The target is coenzyme PQQ synthesis protein D (PqqD) from Streptomyces.

Target sequence: MLVEPETVALVREDGTLQLESARTGSTYLCGPMGTAIWIALQQHAGHVEPAVEVLAVRWNRNPRWLRADFDTFIGELQDADLVSVVE

Starting nanobody sequence: QVQLQESGGGLVQPGGSLRLSCAASGSIASFNSMGWYRQAPGKQREQVATILSNGNTVYADSVKGRFTISRDNAKNTVYLQMNSLKPEDTAVYYCNATRGLFSEDPDESWGQGTQVTVSS

Predicted structure:
Amino acid sequence: MLVEPETVALVREDGTLQLESARTGSTYLCGPMGTAIWIALQQHAGHVEPAVEVLAVRWNRNPRWLRADFDTFIGELQDADLVSVVE
Amino acid sequence: QVQLQESGGGLVQPGGSLRLSCAASGSIASFNSMGWYRQAPGKQREQVATILSNGNTVYADSVKGRFTISRDNAKNTVYLQMNSLKPEDTAVYYCNATRGLFSEDPDESWGQGTQVTVSS
């Protein structure tokens, strides 16, 4: 996963993230778990596998099902022109 | 809110097959994740199969190779083909659809469930 160059992450008063494309004006308002997933992805340079592994342990979740959740989130961000997916 | 209605459950002998359908009251194209869960008496609900909007699928180990999930956006329907059924597959099967699950305003819908009984 690569963040589009014009995507801006803004910290909201409750500590969650608003993702906004300065290019298109598209926004995604992350809930608490979406904020955690975004942060984990940034900490791992957009590499999905290591981010999933860290959160699966932290949340005591099956990593295969958590990977499906990550892919869903990334797909929504891609649909909003906030990220791109490298095949 | 999209409403989901399951059908296709019933009584079947071990080794038999069933095809579950999950019909949605509206478009499913915007749901990034749809899938099936099941709950046997006295057990926790478990995730069985999930299909993403990009076509990728994930299965529980206990059903992999025997069950196949598919979706038809034109018919707003998700299917679960269940082959080589075992008594351990006996459960109520629930359809689920989600979008924006990790947003501040998630949209998640559940069906009412359909009973699958595998018994001789």

All structures and binding effects described here are computed predictions, not measurements.

The first design makes the change L101F in the binder's CDR3, where leucine only grazes target D69 and E76. Predicted recognition of the target is far poorer than in the starting nanobody, which remains the current lead. No reliable bound pose emerges, so the reason is uncertain, but a rigid ring may not fit where leucine does.

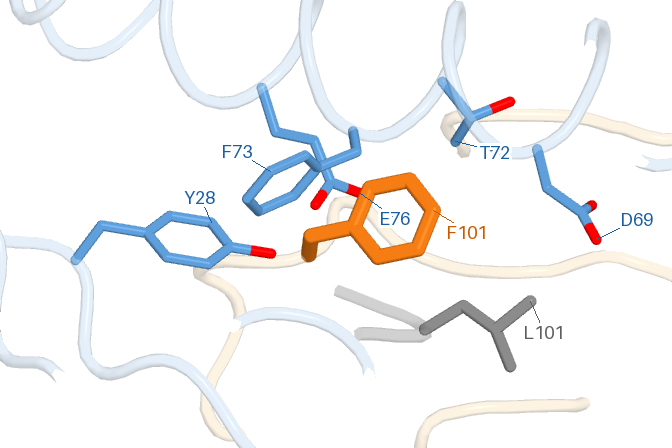
L101F overlaid on the earlier pose near target D69 and E76, with the old side chain gray, the new one orange and target residues blue. These views use one predicted model apiece and draw its polar contacts as dashes; the description keeps to bonds found in a majority of the models.

S33A removes the hydroxyl from a CDR1 serine that lightly brushes target T72. The variant brings no real gain or loss in modelled binding, and serine stays. Alanine makes no lasting contact with the target, which suggests that the hydroxyl contributes little in this lead.

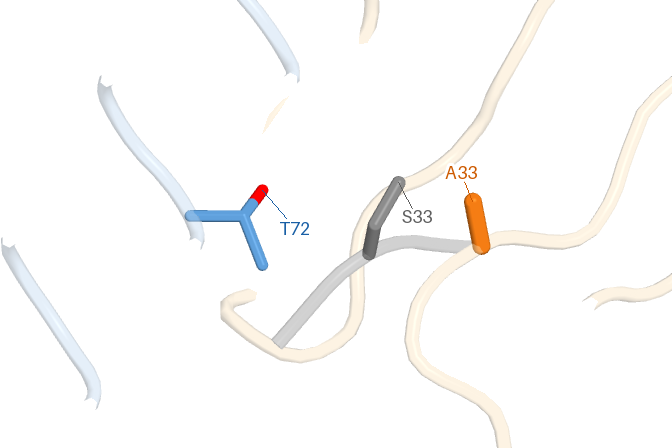
S33A beside target T72.

F102W enlarges a CDR3 phenylalanine that rests against target M33, G34, I37, D69 and F73 and shares a backbone hydrogen bond with G31. Against the current lead, the predicted advantage goes to the lead by a wide margin. The variant cannot be placed on the target with confidence. Tryptophan's double ring is probably too large for this mostly nonpolar pocket.

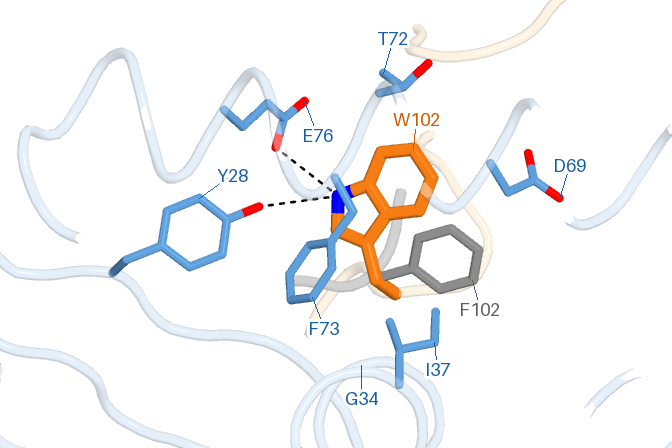
F102W among target G34, I37, D69 and F73.

Next door in CDR3, S103G strips away a side chain that lies against target Y28. In this variant, computed recognition is much poorer than in the current lead. No dependable pose is found. Glycine may both give up the contact with the tyrosine and make the loop too flexible to hold its binding shape.

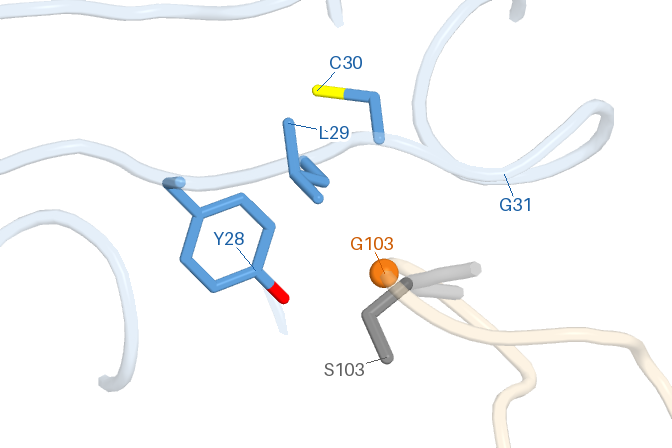
S103G alongside target Y28, L29, C30 and G31.

Y59L changes a CDR2 residue whose backbone hydrogen-bonds to target R64. The variant is expected to bind about as well as the current lead and is not adopted. Leucine makes the same bond. A backbone contact does not require a particular side chain, which likely explains the tolerance.

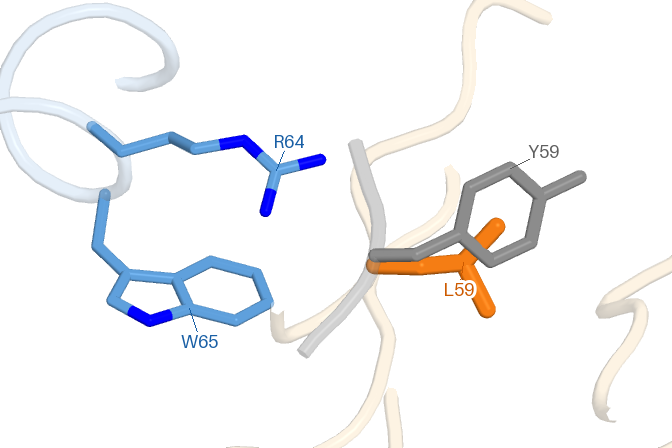
Y59L near target R64 and W65.

F102N puts a small polar amide in place of the CDR3 ring that nestles among target M33, I37 and F73. Compared on predicted binding, the current lead comes out far ahead. The variant has no convincing bound arrangement. Asparagine would probably leave the pocket underfilled while offering polar atoms to a greasy surface.

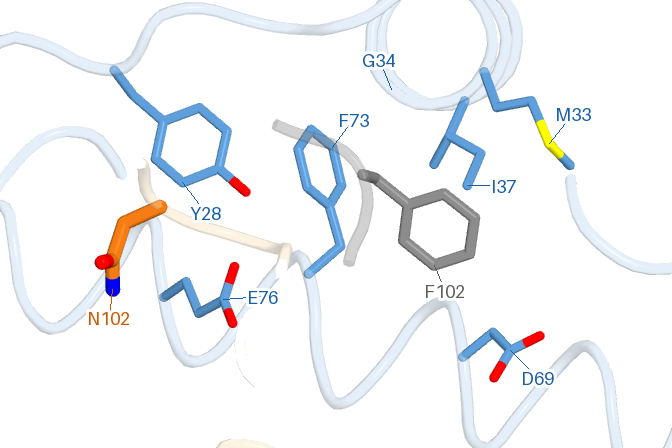
F102N overlaid on the earlier pose, with target M33, I37 and F73.

G100R gives a long, positively charged side chain to a CDR3 glycine whose backbone hydrogen-bonds to target E76. Predicted recognition improves, and this design becomes the current lead. Arginine keeps the backbone bond without adding a steady side-chain contact, so the contacts do not explain the gain. Attraction to the acidic target helix carrying E76, or a less floppy loop, could contribute.

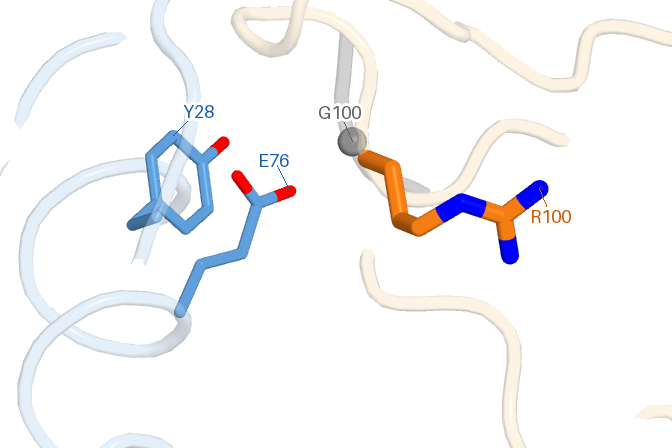
G100R with target Y28 and E76.

With R100 carried forward, T50H changes a CDR2 threonine that only just reaches target W65. The variant is dropped, as it is predicted to bind worse. Histidine does settle against W65, so added contact is no guarantee of improvement. Its ring may crowd its neighbours or cost more to pull out of water than the contact repays.

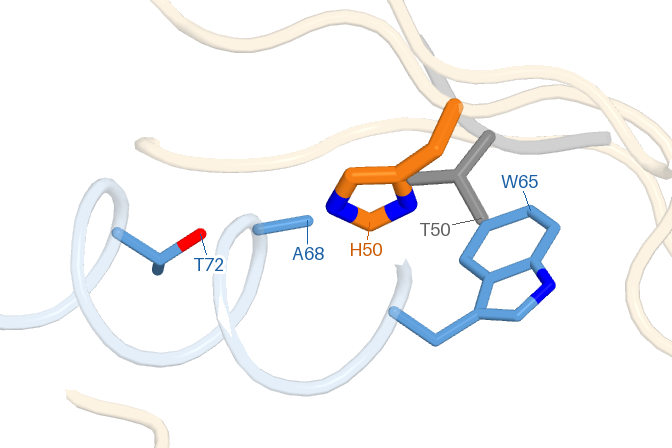
T50H near target W65, A68 and T72.

F102H substitutes a smaller, more polar ring for the CDR3 phenylalanine, which in this lead contacts target M33, I37, D69, T72 and F73. The computed comparison strongly favors the current lead. No trustworthy pose results. Taken with tryptophan and asparagine, this suggests that the pocket needs phenylalanine's size and nonpolar character together, and that aromaticity alone is insufficient.

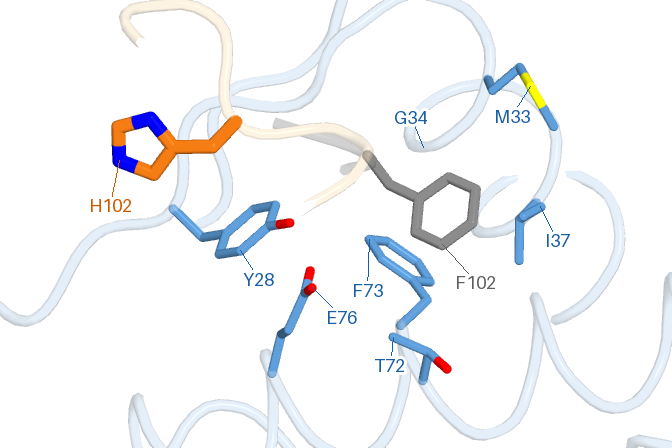
F102H overlaid on the earlier pose, with target M33, I37, T72 and F73.

L52I moves the branch point of a CDR2 side chain that leans on target D71. In this variant, modelled recognition improves, so the current lead now carries both G100R and L52I. Isoleucine touches target A68 as well as D71, and binder N56 gains a hydrogen bond to D71. Branching nearer the backbone may seat CDR2 more snugly along the helix, helping a nearby residue reach its partner.

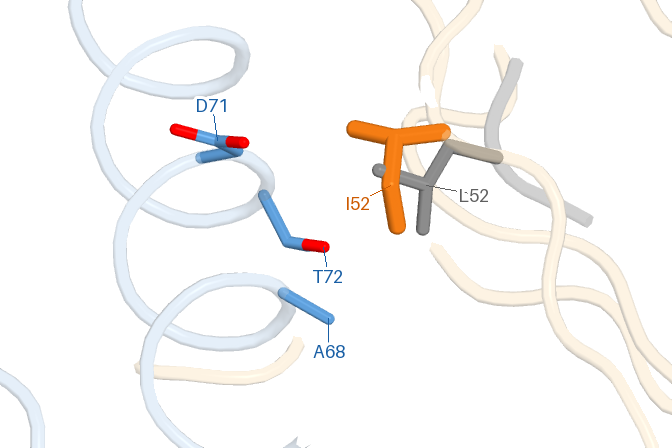
L52I beside target A68, D71 and T72.

In CDR1, N32L replaces an asparagine that lies against target E76 and hydrogen-bonds to D79. The variant is set aside, with far weaker predicted binding. Leucine touches target G75 and E76 but cannot bond to D79. The hydrogen bonds from binder N56 to target D71 and from binder R100 to target E76 also disappear. Losing a polar anchor beside these acids seems to unsettle the other loops too.

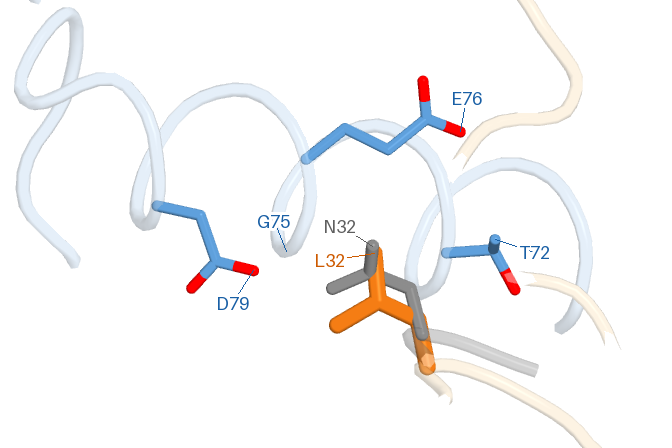
N32L with target T72, G75, E76 and D79.

E104G removes a CDR3 glutamate that forms a salt bridge with target R12, rests on L29 and pairs with the L29 backbone. Between variant and current lead, the lead has a large predicted advantage. Glycine retains only the backbone pairing. Binder N32 shifts from target E76 to T72 and G75, and binder T50 closes on target W65, while binder S33 and R100 lose their holds on target T72 and E76. The charge pair likely helps keep the whole nanobody in register.

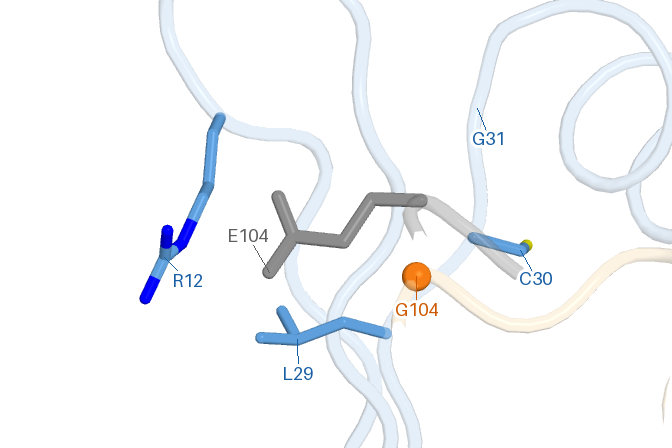
E104G near target R12 and L29.

S103N enlarges the CDR3 serine, which in this lead sits against target Y28 and hydrogen-bonds to it through the backbone. Recognition is predicted to be poorer than in the current lead, so serine is retained. Asparagine keeps these contacts and adds a hydrogen bond to the backbone of target L29, leaving the loss unexplained by contacts. Together with the glycine result, it hints that a small side chain fits best.

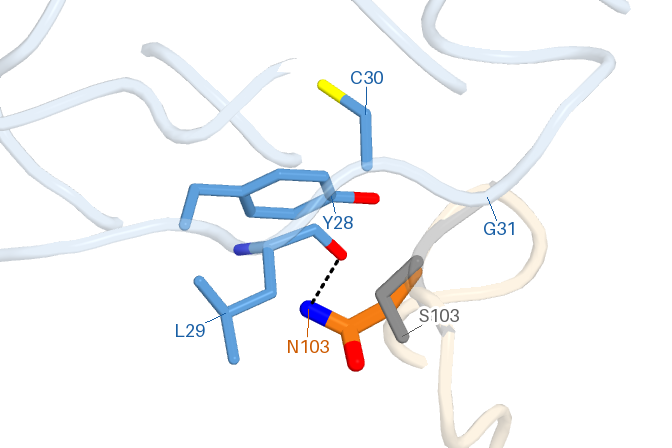
S103N alongside target Y28, L29, C30 and G31.

T50G deletes the CDR2 side chain that skims target W65. This variant is rejected, since its computed binding is much worse. Its position on the target is unresolved. With both histidine and glycine faring worse, threonine may matter mainly for supporting the nanobody's own strand, a role that suits compact, beta-branched residues.

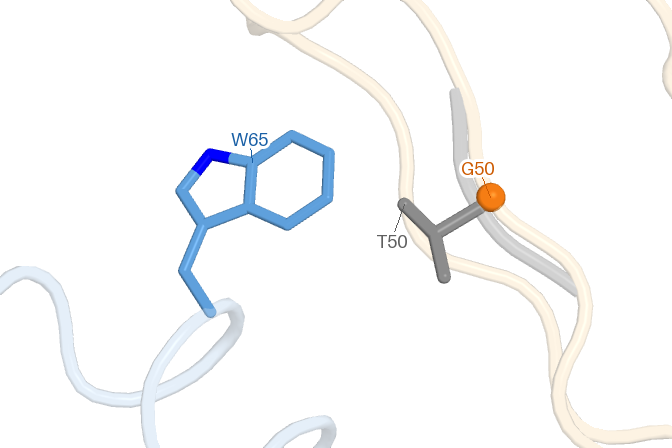
T50G overlaid on the earlier pose, beside target W65.

N32R places a positive charge where the CDR1 asparagine meets target E76 and hydrogen-bonds to D79. In predicted binding, the current lead wins by a long way. Arginine forms a salt bridge with target D79, touches T72 and G75, and bonds to the G75 backbone. However, binder S33 leaves target T72, binder I52 leaves target D71, and binder R100 loses its bond to target E76. Accommodating the long side chain apparently costs more elsewhere than it earns locally.

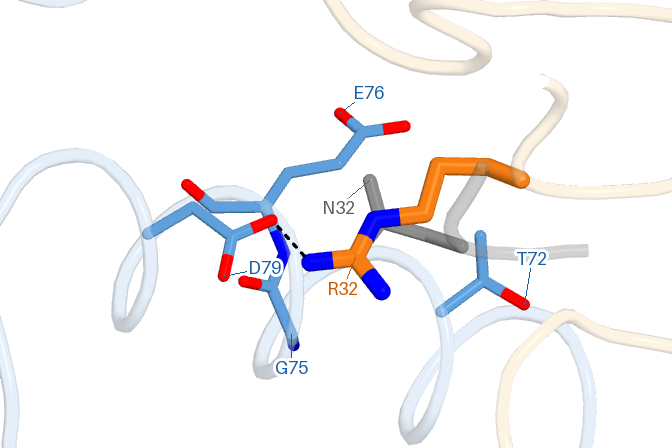
N32R among target T72, G75, E76 and D79.

R100Y swaps in an aromatic ring at the CDR3 position whose backbone bonds to target E76. In this variant, modelled recognition falls far below that of the current lead. The nanobody adopts a different pose, with tyrosine against target M33, W59, R61 and L66 and hydrogen-bonded to R61. The ring, or the loss of positive charge, may disfavor the original arrangement.

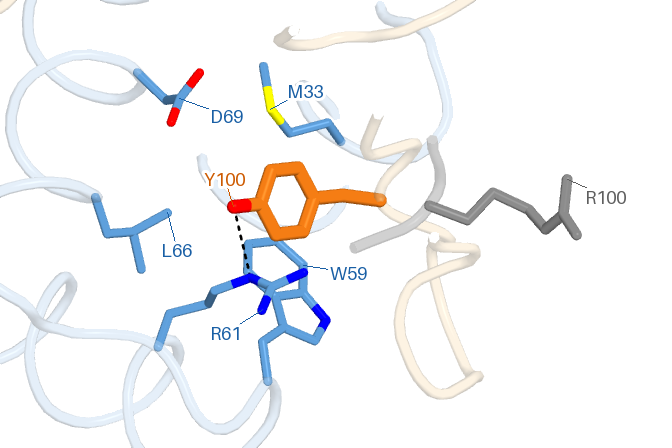
R100Y with the old binder overlaid on the new pose, near target M33, W59, R61 and L66.

N32D turns the CDR1 amide beside target E76 and D79 into an acid of nearly the same shape. The variant is discarded, being expected to bind far worse. Aspartate still touches E76, but its negative charge sits close to both target acids. Binder S33 loses contact with target T72, and binder N56 its bond to target D71. Because size barely changes, repulsion is the likely cause.

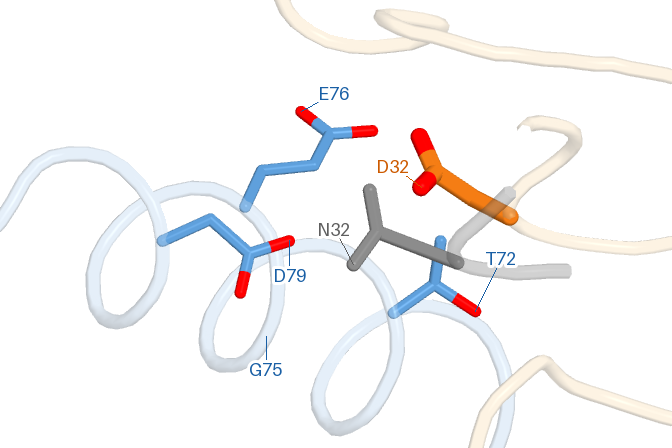
N32D near target E76 and D79.

N56P replaces the CDR2 asparagine that hydrogen-bonds to target D71. Set against the current lead, the variant is at a predicted disadvantage. Proline has no stable target contact, and binder S33 slips off target T72. The missing bond probably accounts for some of the loss, although proline's ring may also reshape the loop.

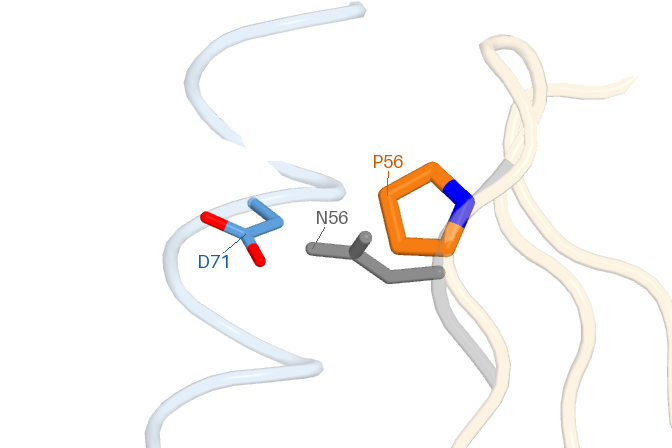
N56P beside target D71.

I52F introduces a ring where the CDR2 isoleucine meets target A68 and D71. Predicted recognition is far poorer than in the current lead, and isoleucine stays. Phenylalanine contacts target G75 instead, and binder S53 takes over from binder N32 in bonding to target D79. Binder S33 and N56 lose their contacts with target T72 and D71. The extra bulk seems to push CDR2 along the helix.

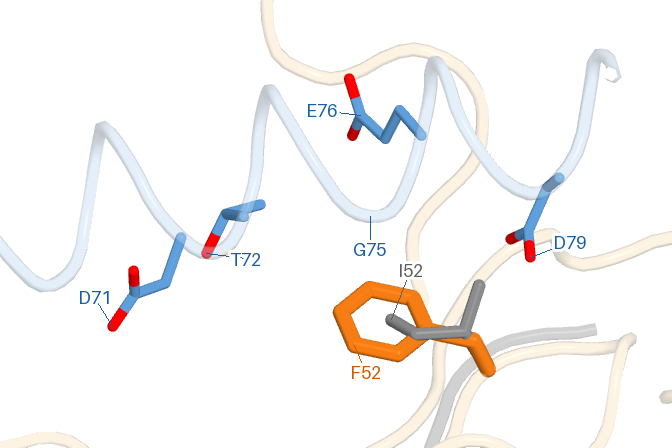
I52F with the old binder overlaid on the new pose, near target D71, G75 and D79.

The best design overall combines G100R and L52I. It has a confidently modelled interface and is predicted to bind far better than the starting nanobody.

Final sequence: QVQLQESGGGLVQPGGSLRLSCAASGSIASFNSMGWYRQAPGKQREQVATIISNGNTVYADSVKGRFTISRDNAKNTVYLQMNSLKPEDTAVYYCNATRRLFSEDPDESWGQGTQVTVSS

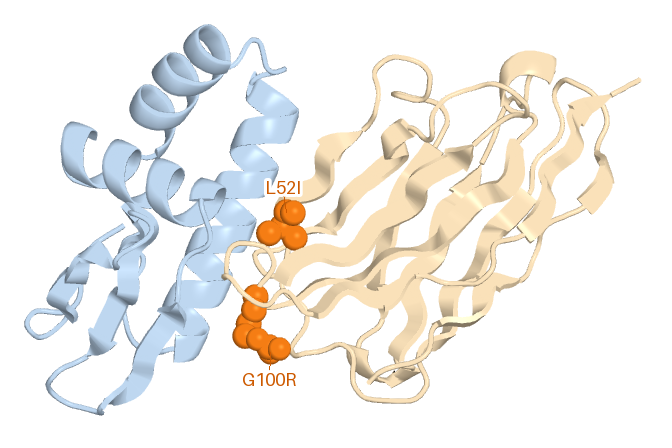
The final complex, with the target pale blue, the binder pale orange and the side chains changed by G100R and L52I as orange spheres.

Against PqqD, the predictions favor a binder anchored by CDR3. Phenylalanine at 102 fills the pocket around target M33, I37 and F73, a small serine at 103 lies against target Y28, and glutamate at 104 pairs with target R12. The loop's backbone bonds to target L29, G31 and E76, with arginine preferred at binder position 100 and leucine at 101.

Along the target's acidic helix, the predictions favor modest, well-fitted side chains: a branched isoleucine at 52 against target A68 and D71, and neutral asparagines at 56 and 32 bonding to target D71 and D79. Threonine is preferred at 50 despite its slight contact. Binder Q47, V58, Y59 and D61 cover target R64 and W65, although only position 59 is varied here, and it tolerates leucine.

The predictions argue against aromatic rings at binder positions 50, 52, 100 and 101, a larger or more polar residue at 102, glycine at 50, 103 or 104, proline at 56, and a charged or greasy residue at 32. A new hydrogen bond or salt bridge is not enough by itself, as S103N and N32R illustrate, so judge each change by how the whole interface responds.